Side-chain edits in a minibinder against a DUF523 domain protein

The target is a DUF523 domain-containing protein from Campylobacterota, or possibly one domain of it: MKKAMISECMLGVACRYDGKSKPLDEKILEKLKEKYELIPFCPESFSLPTPRPPARFIGDRIIDINGIDKTAEFLAGAREALRICKENNIKIFIGKEKSPSCGVKKTSAYVNGCECKCDAPGFTSKLLKEEGIELISEWDLSS

The starting binder has 65 residues: QSLKSLKRKYKKKWKKYYNKYKKDKYFKNRLKGYYKGMKDAKSKSQLKIIFKIFERFAKEFAKRQ

Predicted complex (target, then binder):
């Protein structure tokens, strides 16, 4: 059975910046488990506390709402995700959309003084894709 | 076994690991996410998934100590 890394909050772990989870519908999750051995991971909670101030891209940096640069912490989480994927022969990542770390099609950014959801992968997703790992959006999971 | 009863059982196991390793900030932070996930679970299936994630993490962490 193929292995896939999945954003941990989609399995019900409360690791989102606001201390909440976003569990997948149980029927969707059961179908995923029939196709993949799921390897859970949360890049942000690897190096940042939960809860934490929300963060977004400003250019190529990750800045939280208090103006604190969190790029190094996001990179550490992304590198750990990559290490786990390489160590376990994981070639698929299932990402939580709109996350500045795990977004696949959309991520949170700050453009011209305004918050937006930009058509770009998040920090972890981008690194994994560059290393040849296939990205699957939560929006493309079928019931 | 009821959902509430299973939650109580899993929280006891969680608490043993928490009390043993809570001085490690990373471990403590990760265990808080598992605790809240288990507390908020709405089905035995969801609860068991979160418990399995916690237990694997905690056992691997303990091996590295």
């Amino acid at each position: 059975m193929k292995k896939a890394m999945i954003s941990e909050c989609m399995l019900g772990v409360a690791c989102r910046y606001d201390g909440k989870s976003k569990p997948l519908d149980e029927k969707i999750l059961e179908k995923l488990k029939e196709k993949y051995e799921l390897i859970p991971f949360c890049p942000e909670s690897f190096s940042l506390p939960t809860p934490r101030p929300p963060a977004r891209f400003i250019g190529d940096r990750i800045i939280d709402i208090n103006g604190i640069d969190k790029t190094a912490e996001f990179l550490a989480g992304a590198r750990e995700a990559l290490r786990i994927c390489k160590e376990n022969n994981i070639k698929i990542f299932i990402g939580k959309e709109k996350s500045p770390s795990c977004g696949v099609k959309k991520t949170s950014a700050y453009v011209n003084g305004c918050e937006c959801k930009c058509d770009a992968p998040g920090f972890t997703s981008k690194l994994l894709k560059e290393e040849g790992i296939e990205l699957i959006s939560e929006w493309d999971l079928s019931s | 076994q009821s959902l509430k009863s299973l939650k109580r059982k899993y929280k006891k196991k969680w608490k043993k690991y928490y009390n043993k390793y809570k001085k490690d900030k990373y471990f403590k932070n990760r265990l808080k996410g598992y605790y809240k996930g288990m507390k908020d679970a709405k089905s035995k299936s969801q609860l068991k998934i979160i418990f399995k994630i916690f237990e694997r993490f905690a056992k691997e962490f303990a091996k590295r100590q």

The site on the target includes a loop running from Gly12 to Cys15, with Glu8 and Leu11 nearby, and a stretch from Ser45 to Thr50. The binder's second helix lies across both, placing Gly33 against the target's Ala14. Its third helix brings isoleucines to the target's Leu11, Gly12, Val13 and Pro40, and the loop between these helices reaches the target's Glu26.

Every structure and outcome here comes from computational prediction, with nothing measured in a laboratory. Each mutant carries two binder edits and is compared with the working design, the best one so far.

The first mutant combines G33W with I53Y, and the result is a large predicted loss. In the starting binder, Gly33 makes a backbone hydrogen bond with the target's Ala14, while Ile53 rests on the target's Leu11, Val13 and Pro40. Aromatic rings could crowd either spot, but the mutant has no reliable pose in which to check.

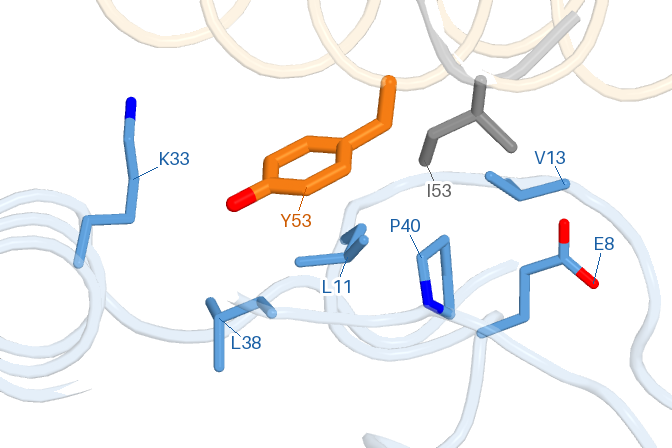
I53Y among the target's Glu8, Leu11, Val13, Lys33, Leu38 and Pro40, with the old side chain gray, the new one orange and target residues blue. In every panel, a dashed line is a polar contact in that particular model; the text follows the consensus of the predictions, so the two can differ.

With N29Q and I50T, the modelled interface deteriorates sharply. The binder's Asn29 hydrogen-bonds to the target backbone at Leu48 and Thr50, and its Ile50 lies against the target's Gly12. Glutamine holds the same amide farther out, and threonine brings a hydroxyl to a nonpolar contact. Either might disturb the fit, and no convincing complex emerges.

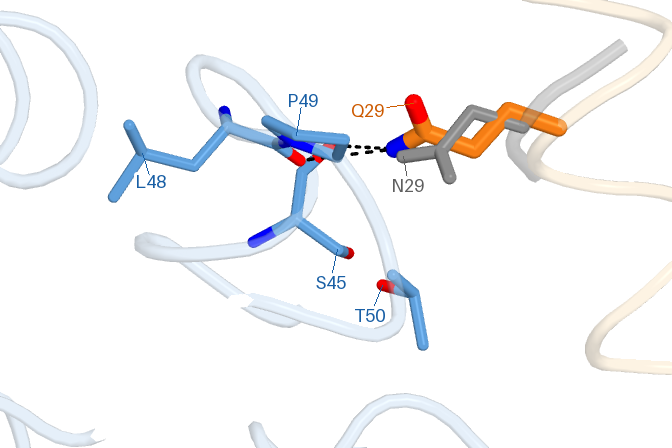
N29Q beside the target's Ser45, Leu48, Pro49 and Thr50.

Pairing G33M with I53K makes predicted binding far weaker. Methionine adds a long side chain where the binder's helix meets the target's Ala14, and lysine brings a charge to the hydrophobic patch under Ile53. Burying a charge is generally costly, though with the binder's placement uncertain, that explanation remains a guess.

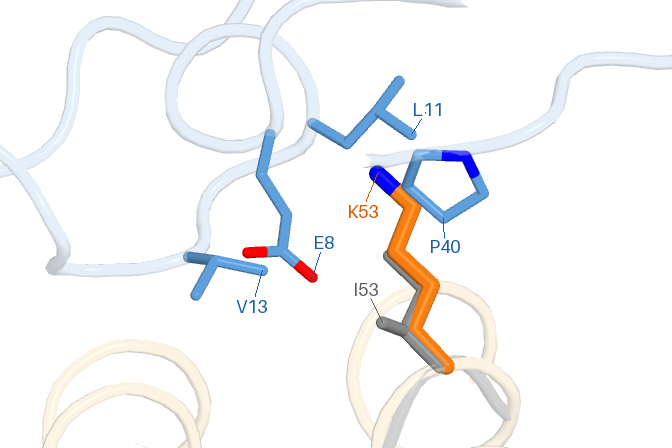
I53K, laid onto the earlier design's pose, with the target's Glu8, Leu11, Val13 and Pro40.

The mutant carrying Y26F and K36L leaves predicted affinity about the same. The binder's Phe26 sits on the target's Phe46 just as tyrosine does, suggesting that the hydroxyl adds little. Leu36 keeps the lysine's contact with the target's Ala14 but no longer reaches Gly19. The starting binder remains the working design.

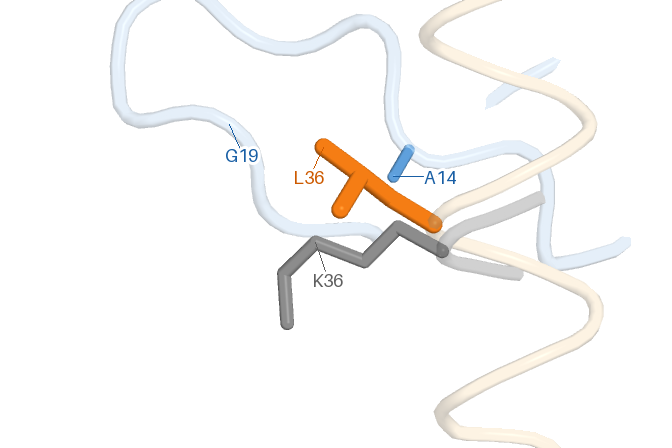
K36L next to the target's Ala14 and Gly19.

When Y26F is joined by K36E, the modelled interface again holds steady. The ring at binder position 26 still meets the target's Phe46, whereas Glu36 only grazes the target's Ala14. Since positive, neutral and negative side chains give similar results, position 36 appears to be a tolerant one. Neither edit is kept.

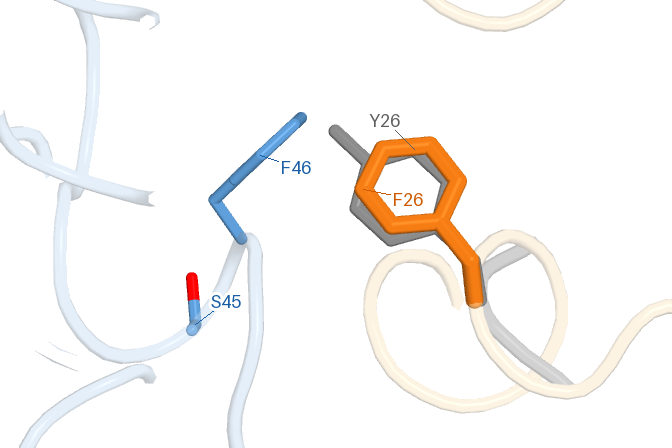
Y26F with the target's Ser45 and Phe46.

Y34S together with I53T brings a predicted loss. The binder's Tyr34 covers the target's Val13, which serine hardly reaches, and Thr53 retains only Pro40 of the patch that isoleucine occupies. The binder's Ile49 and Ile50 pick up contacts with the target's Leu11 and Val13, but these apparently cannot make up for two smaller, more polar side chains.

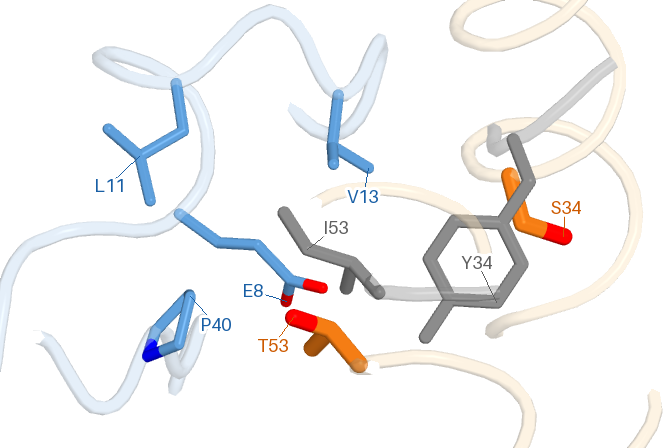
I53T and Y34S with the target's Glu8, Leu11, Val13 and Pro40.

For R30Y with G33N, predicted affinity decreases steeply. The binder's Arg30 forms a salt bridge with the target's Glu8, an interaction that a neutral tyrosine cannot supply, and asparagine adds a short polar side chain near the target's Ala14. The model cannot place this mutant with confidence, so the share of each edit is unknown.

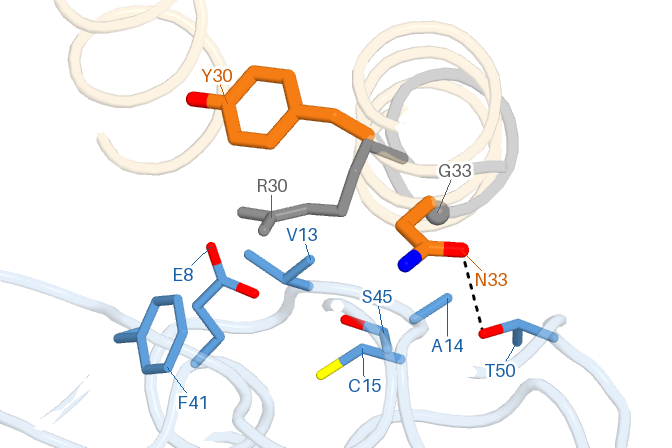
G33N and R30Y near the target's Glu8, Val13, Ala14, Cys15, Phe41, Ser45 and Thr50.

Combining Y26N with R30Y also produces a large predicted loss. The binder gives up both the ring that lies on the target's Phe46 and the charge that pairs with the target's Glu8. No dependable pose results. Tyrosine at position 30 is common to this mutant and the previous one, which makes it suspect without proving it responsible.

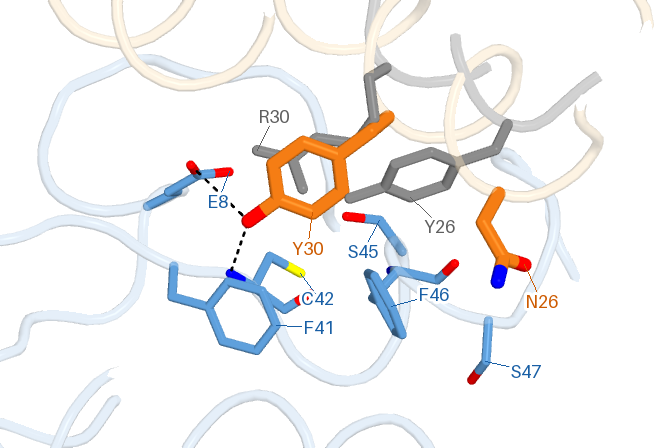
R30Y and Y26N with the target's Glu8, Phe41, Cys42, Ser45, Phe46 and Ser47.

Predicted binding is weaker for the mutant with R30H and S43K. Histidine, shorter than arginine and mostly uncharged, merely brushes the target's Glu8, Ser45 and Phe46. Lys43 turns the serine's hydrogen bond with the target's Glu26 into a salt bridge. Elsewhere, the binder's Ile53 slips off the target's Val13, and its Arg64 approaches the like-charged Arg83 of the target. The new ion pair seemingly fails to offset these costs.

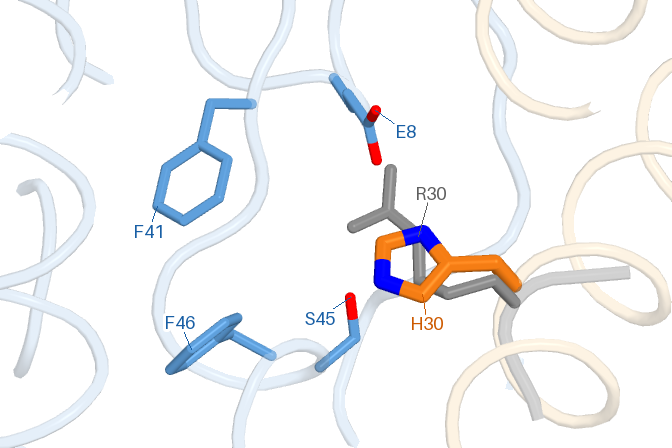
R30H beside the target's Glu8, Phe41, Ser45 and Phe46.

The next mutant carries R30N and G33E, and the modelled interface improves greatly. Asn30 gives up the salt bridge and has only a glancing contact with the target's Ser45. Glu33 preserves the backbone hydrogen bond to the target's Ala14, while its side chain lies along Ala14, Cys15 and Thr50 and hydrogen-bonds to Ser45 and Thr50. A carboxylate is well suited to accepting bonds from these hydroxyls, which may outweigh its closeness to the target's negative Glu8. The two edits are not tested separately, and both enter the working design.

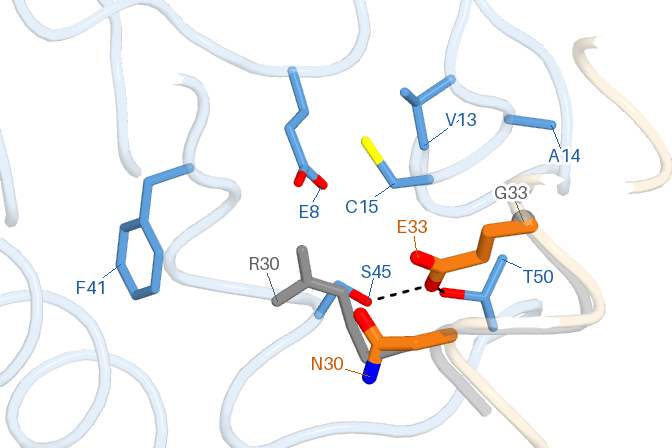
G33E and R30N among the target's Glu8, Val13, Ala14, Cys15, Phe41, Ser45 and Thr50.

Against this new working design, E33Y with I50T causes a large predicted loss. The binder shifts to a different pose. Tyr33 contacts the target's Val13, Ala14, Cys15 and Thr50 and bonds to the Ala14 backbone, but the hydrogen bonds to Ser45 and Thr50 are gone. The binder's own Thr50 leaves the target's Gly12 and scarcely meets Pro40. Either edit could drive the rearrangement.

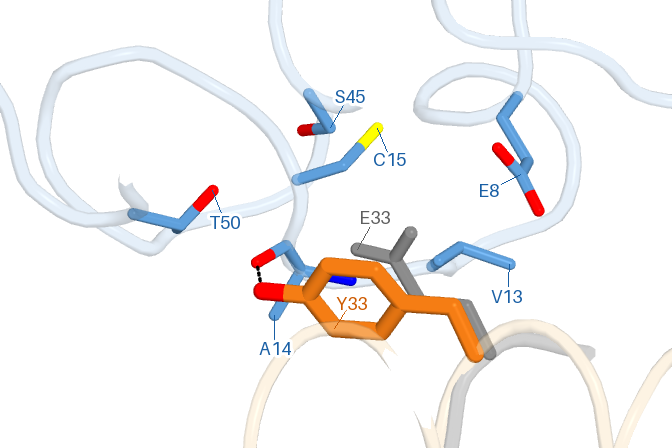
E33Y, with the old binder laid onto the new pose, near the target's Glu8, Val13, Ala14, Cys15, Ser45 and Thr50.

With E33L and S43I, predicted affinity decreases by a wide margin. Leu33 still fits against the target's Ala14, Cys15 and Thr50 but makes none of the glutamate's hydrogen bonds. Ile43 likewise touches the target's Glu26 without bonding to it, although the binder's Ser45 takes over that role. The binder's Asn29 also loses its bond to the target's Thr50 backbone. Filling the space without polar partners seems insufficient here.

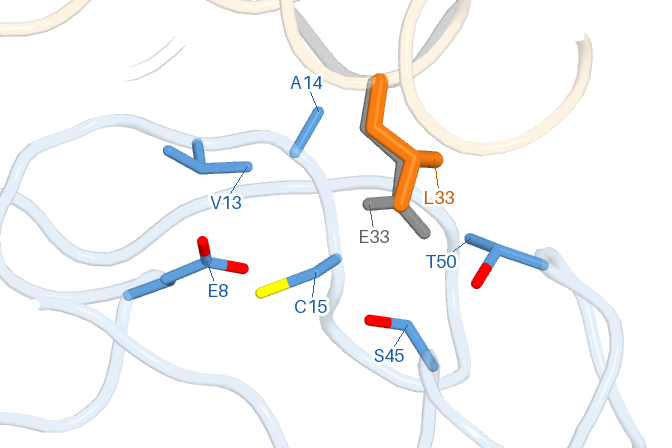
E33L with the target's Glu8, Val13, Ala14, Cys15, Ser45 and Thr50.

N29H and I49T together yield a predicted gain. His29 exchanges the asparagine's bond to the target's Thr50 backbone for bonds to the backbone and side chain of the target's Ser45, and it rests against Pro49. Thr49 trades a nonpolar contact with the target's Leu29 for a hydrogen bond to the target's Lys33. A salt bridge also appears between the binder's Arg56 and the target's Glu37. Better polar pairing at either position could account for the gain, and both edits are carried forward.

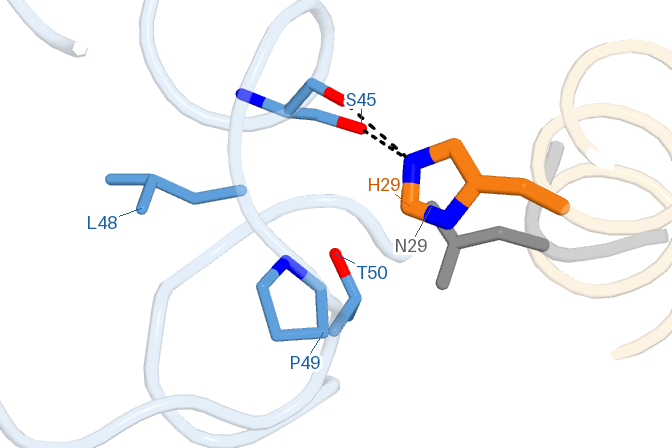
N29H beside the target's Ser45, Leu48, Pro49 and Thr50.

The modelled interface deteriorates severely in the mutant with E33F and Q46R. Phenylalanine has no group to replace the glutamate's bonds to the target's Ser45 and Thr50. Arginine might be expected to suit the target's Glu26, which the binder's Gln46 touches, but no trustworthy pose is found to show such a pairing.

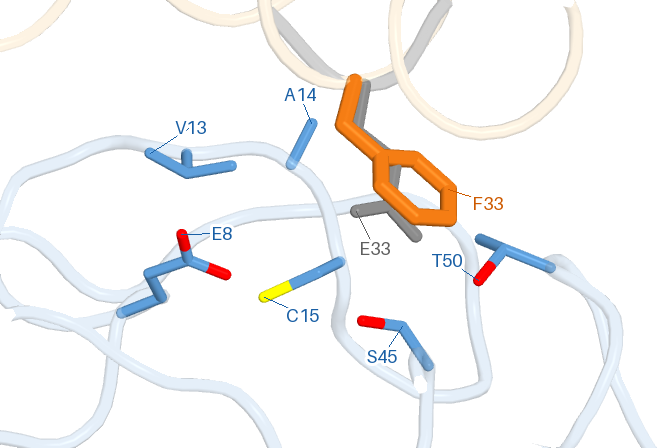
E33F near the target's Glu8, Val13, Ala14, Cys15, Ser45 and Thr50.

E33Q with K36L makes predicted binding much weaker. Gln33 keeps the bonds to the target's Ala14 and Thr50 but loses the one to Ser45. The binder's His29 also lets go of that serine's side chain, and the Arg56 salt bridge disappears. Leu36 stays on the target's Ala14. Because K36L was tolerated earlier, suspicion falls on the glutamine: it matches glutamate in size, but its neutral amide is a poorer hydrogen bond acceptor.

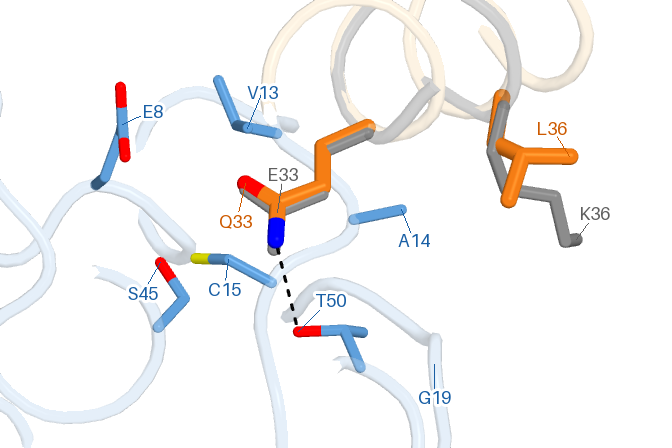
E33Q and K36L with the target's Glu8, Val13, Ala14, Cys15, Gly19, Ser45 and Thr50.

For N30R combined with I50V, predicted affinity increases. Asn30 has no steady partner, whereas the restored arginine forms a salt bridge with the target's Glu8 and a hydrogen bond with its Ser45. The binder's Glu33 no longer sits unfavorably close to Glu8, so arginine may help the two acids share the site. Val50 keeps the contact with the target's Gly12. The binder's His29 gains the target's Leu48 and Thr50, and Thr49 gains Leu11, while the Arg56 salt bridge is lost. The credit cannot be divided, and both edits join the working design.

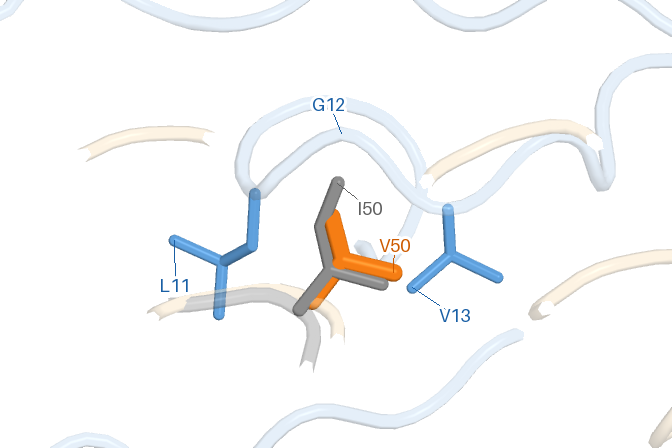
I50V against the target's Leu11, Gly12 and Val13.

A large predicted loss follows from R30W and E33A. Tryptophan cannot form a salt bridge with the target's Glu8, and alanine has no way to bond to the hydroxyls of the target's Ser45 and Thr50. The mutant has no well-defined position on the target, consistent with the removal of much of its polar network at once.

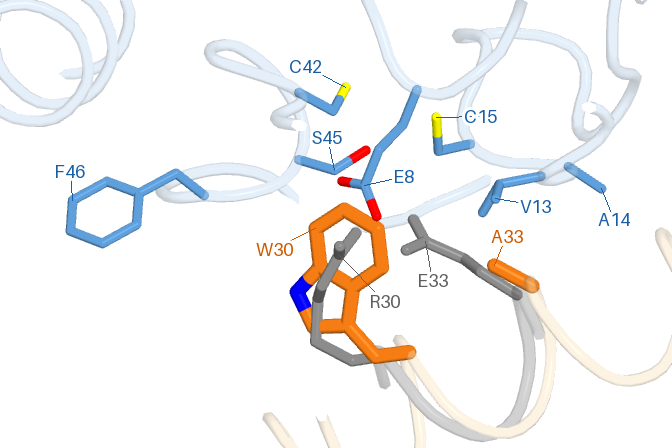
R30W and E33A with the target's Glu8, Val13, Ala14, Cys15, Cys42, Ser45 and Phe46.

With Q46K and I53Q, the modelled interface deteriorates greatly. Lys46, like the glutamine it replaces, makes only slight contact with the target's Glu26. Gln53 stays on the target's Leu11 and Pro40 but loses Val13, and the binder's Thr49 loses its bond to the target's Lys33. A new bond from the binder's Tyr34 to the target's Glu8 does not rescue it. An amide on a hydrophobic patch is a plausible cause, though it is not isolated.

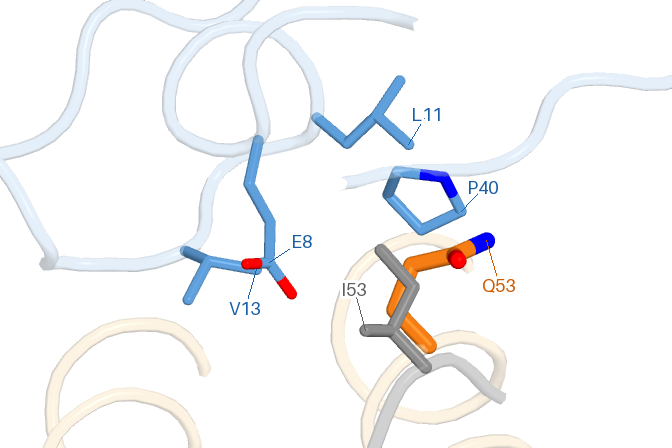
I53Q beside the target's Glu8, Leu11, Val13 and Pro40.

The best design overall carries N29H, G33E, I49T and I50V, with Arg30 back in place. Its modelled interface is confident and far better than that of the starting binder: QSLKSLKRKYKKKWKKYYNKYKKDKYFKHRLKEYYKGMKDAKSKSQLKTVFKIFERFAKEFAKRQ

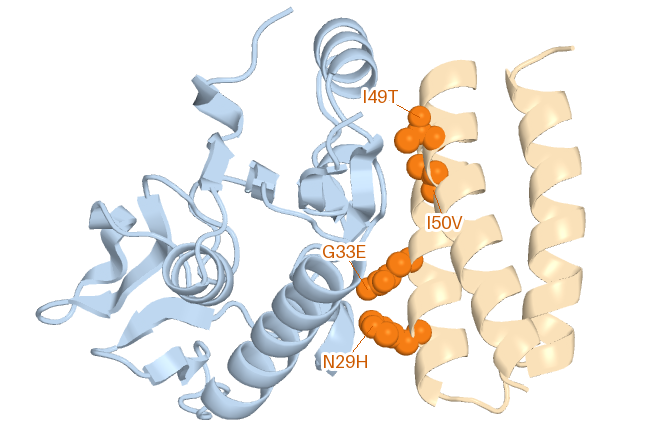
The whole final complex, with the target pale blue, the binder pale orange and side chains that differ from the start shown as orange spheres.

The predictions favor a binder that builds a polar network around the target's Ser45 and Thr50. At its center is glutamate at binder position 33, bonding to both hydroxyls while its backbone holds the target's Ala14. Every mutant that replaces this glutamate suffers a large predicted loss, even with glutamine. Histidine at 29 engages the target from Ser45 to Thr50, and arginine at 30 pairs with the target's Glu8, although asparagine is tolerated there alongside Glu33.

They also favor hydrophobic cover for the target's Leu11, Gly12, Val13 and Pro40, supplied by Tyr34, valine or isoleucine at 50, and Ile53. Around these, an aromatic ring at 26 suits the target's Phe46, and small hydroxyl side chains at 43 and 49 reach the target's Glu26 and Lys33. Position 36 accepts varied chemistry. Since all edits come in pairs, the cautions are inferences, but the predictions argue against aromatic side chains at 30 or 33, threonine at 50, and polar or charged side chains at 53.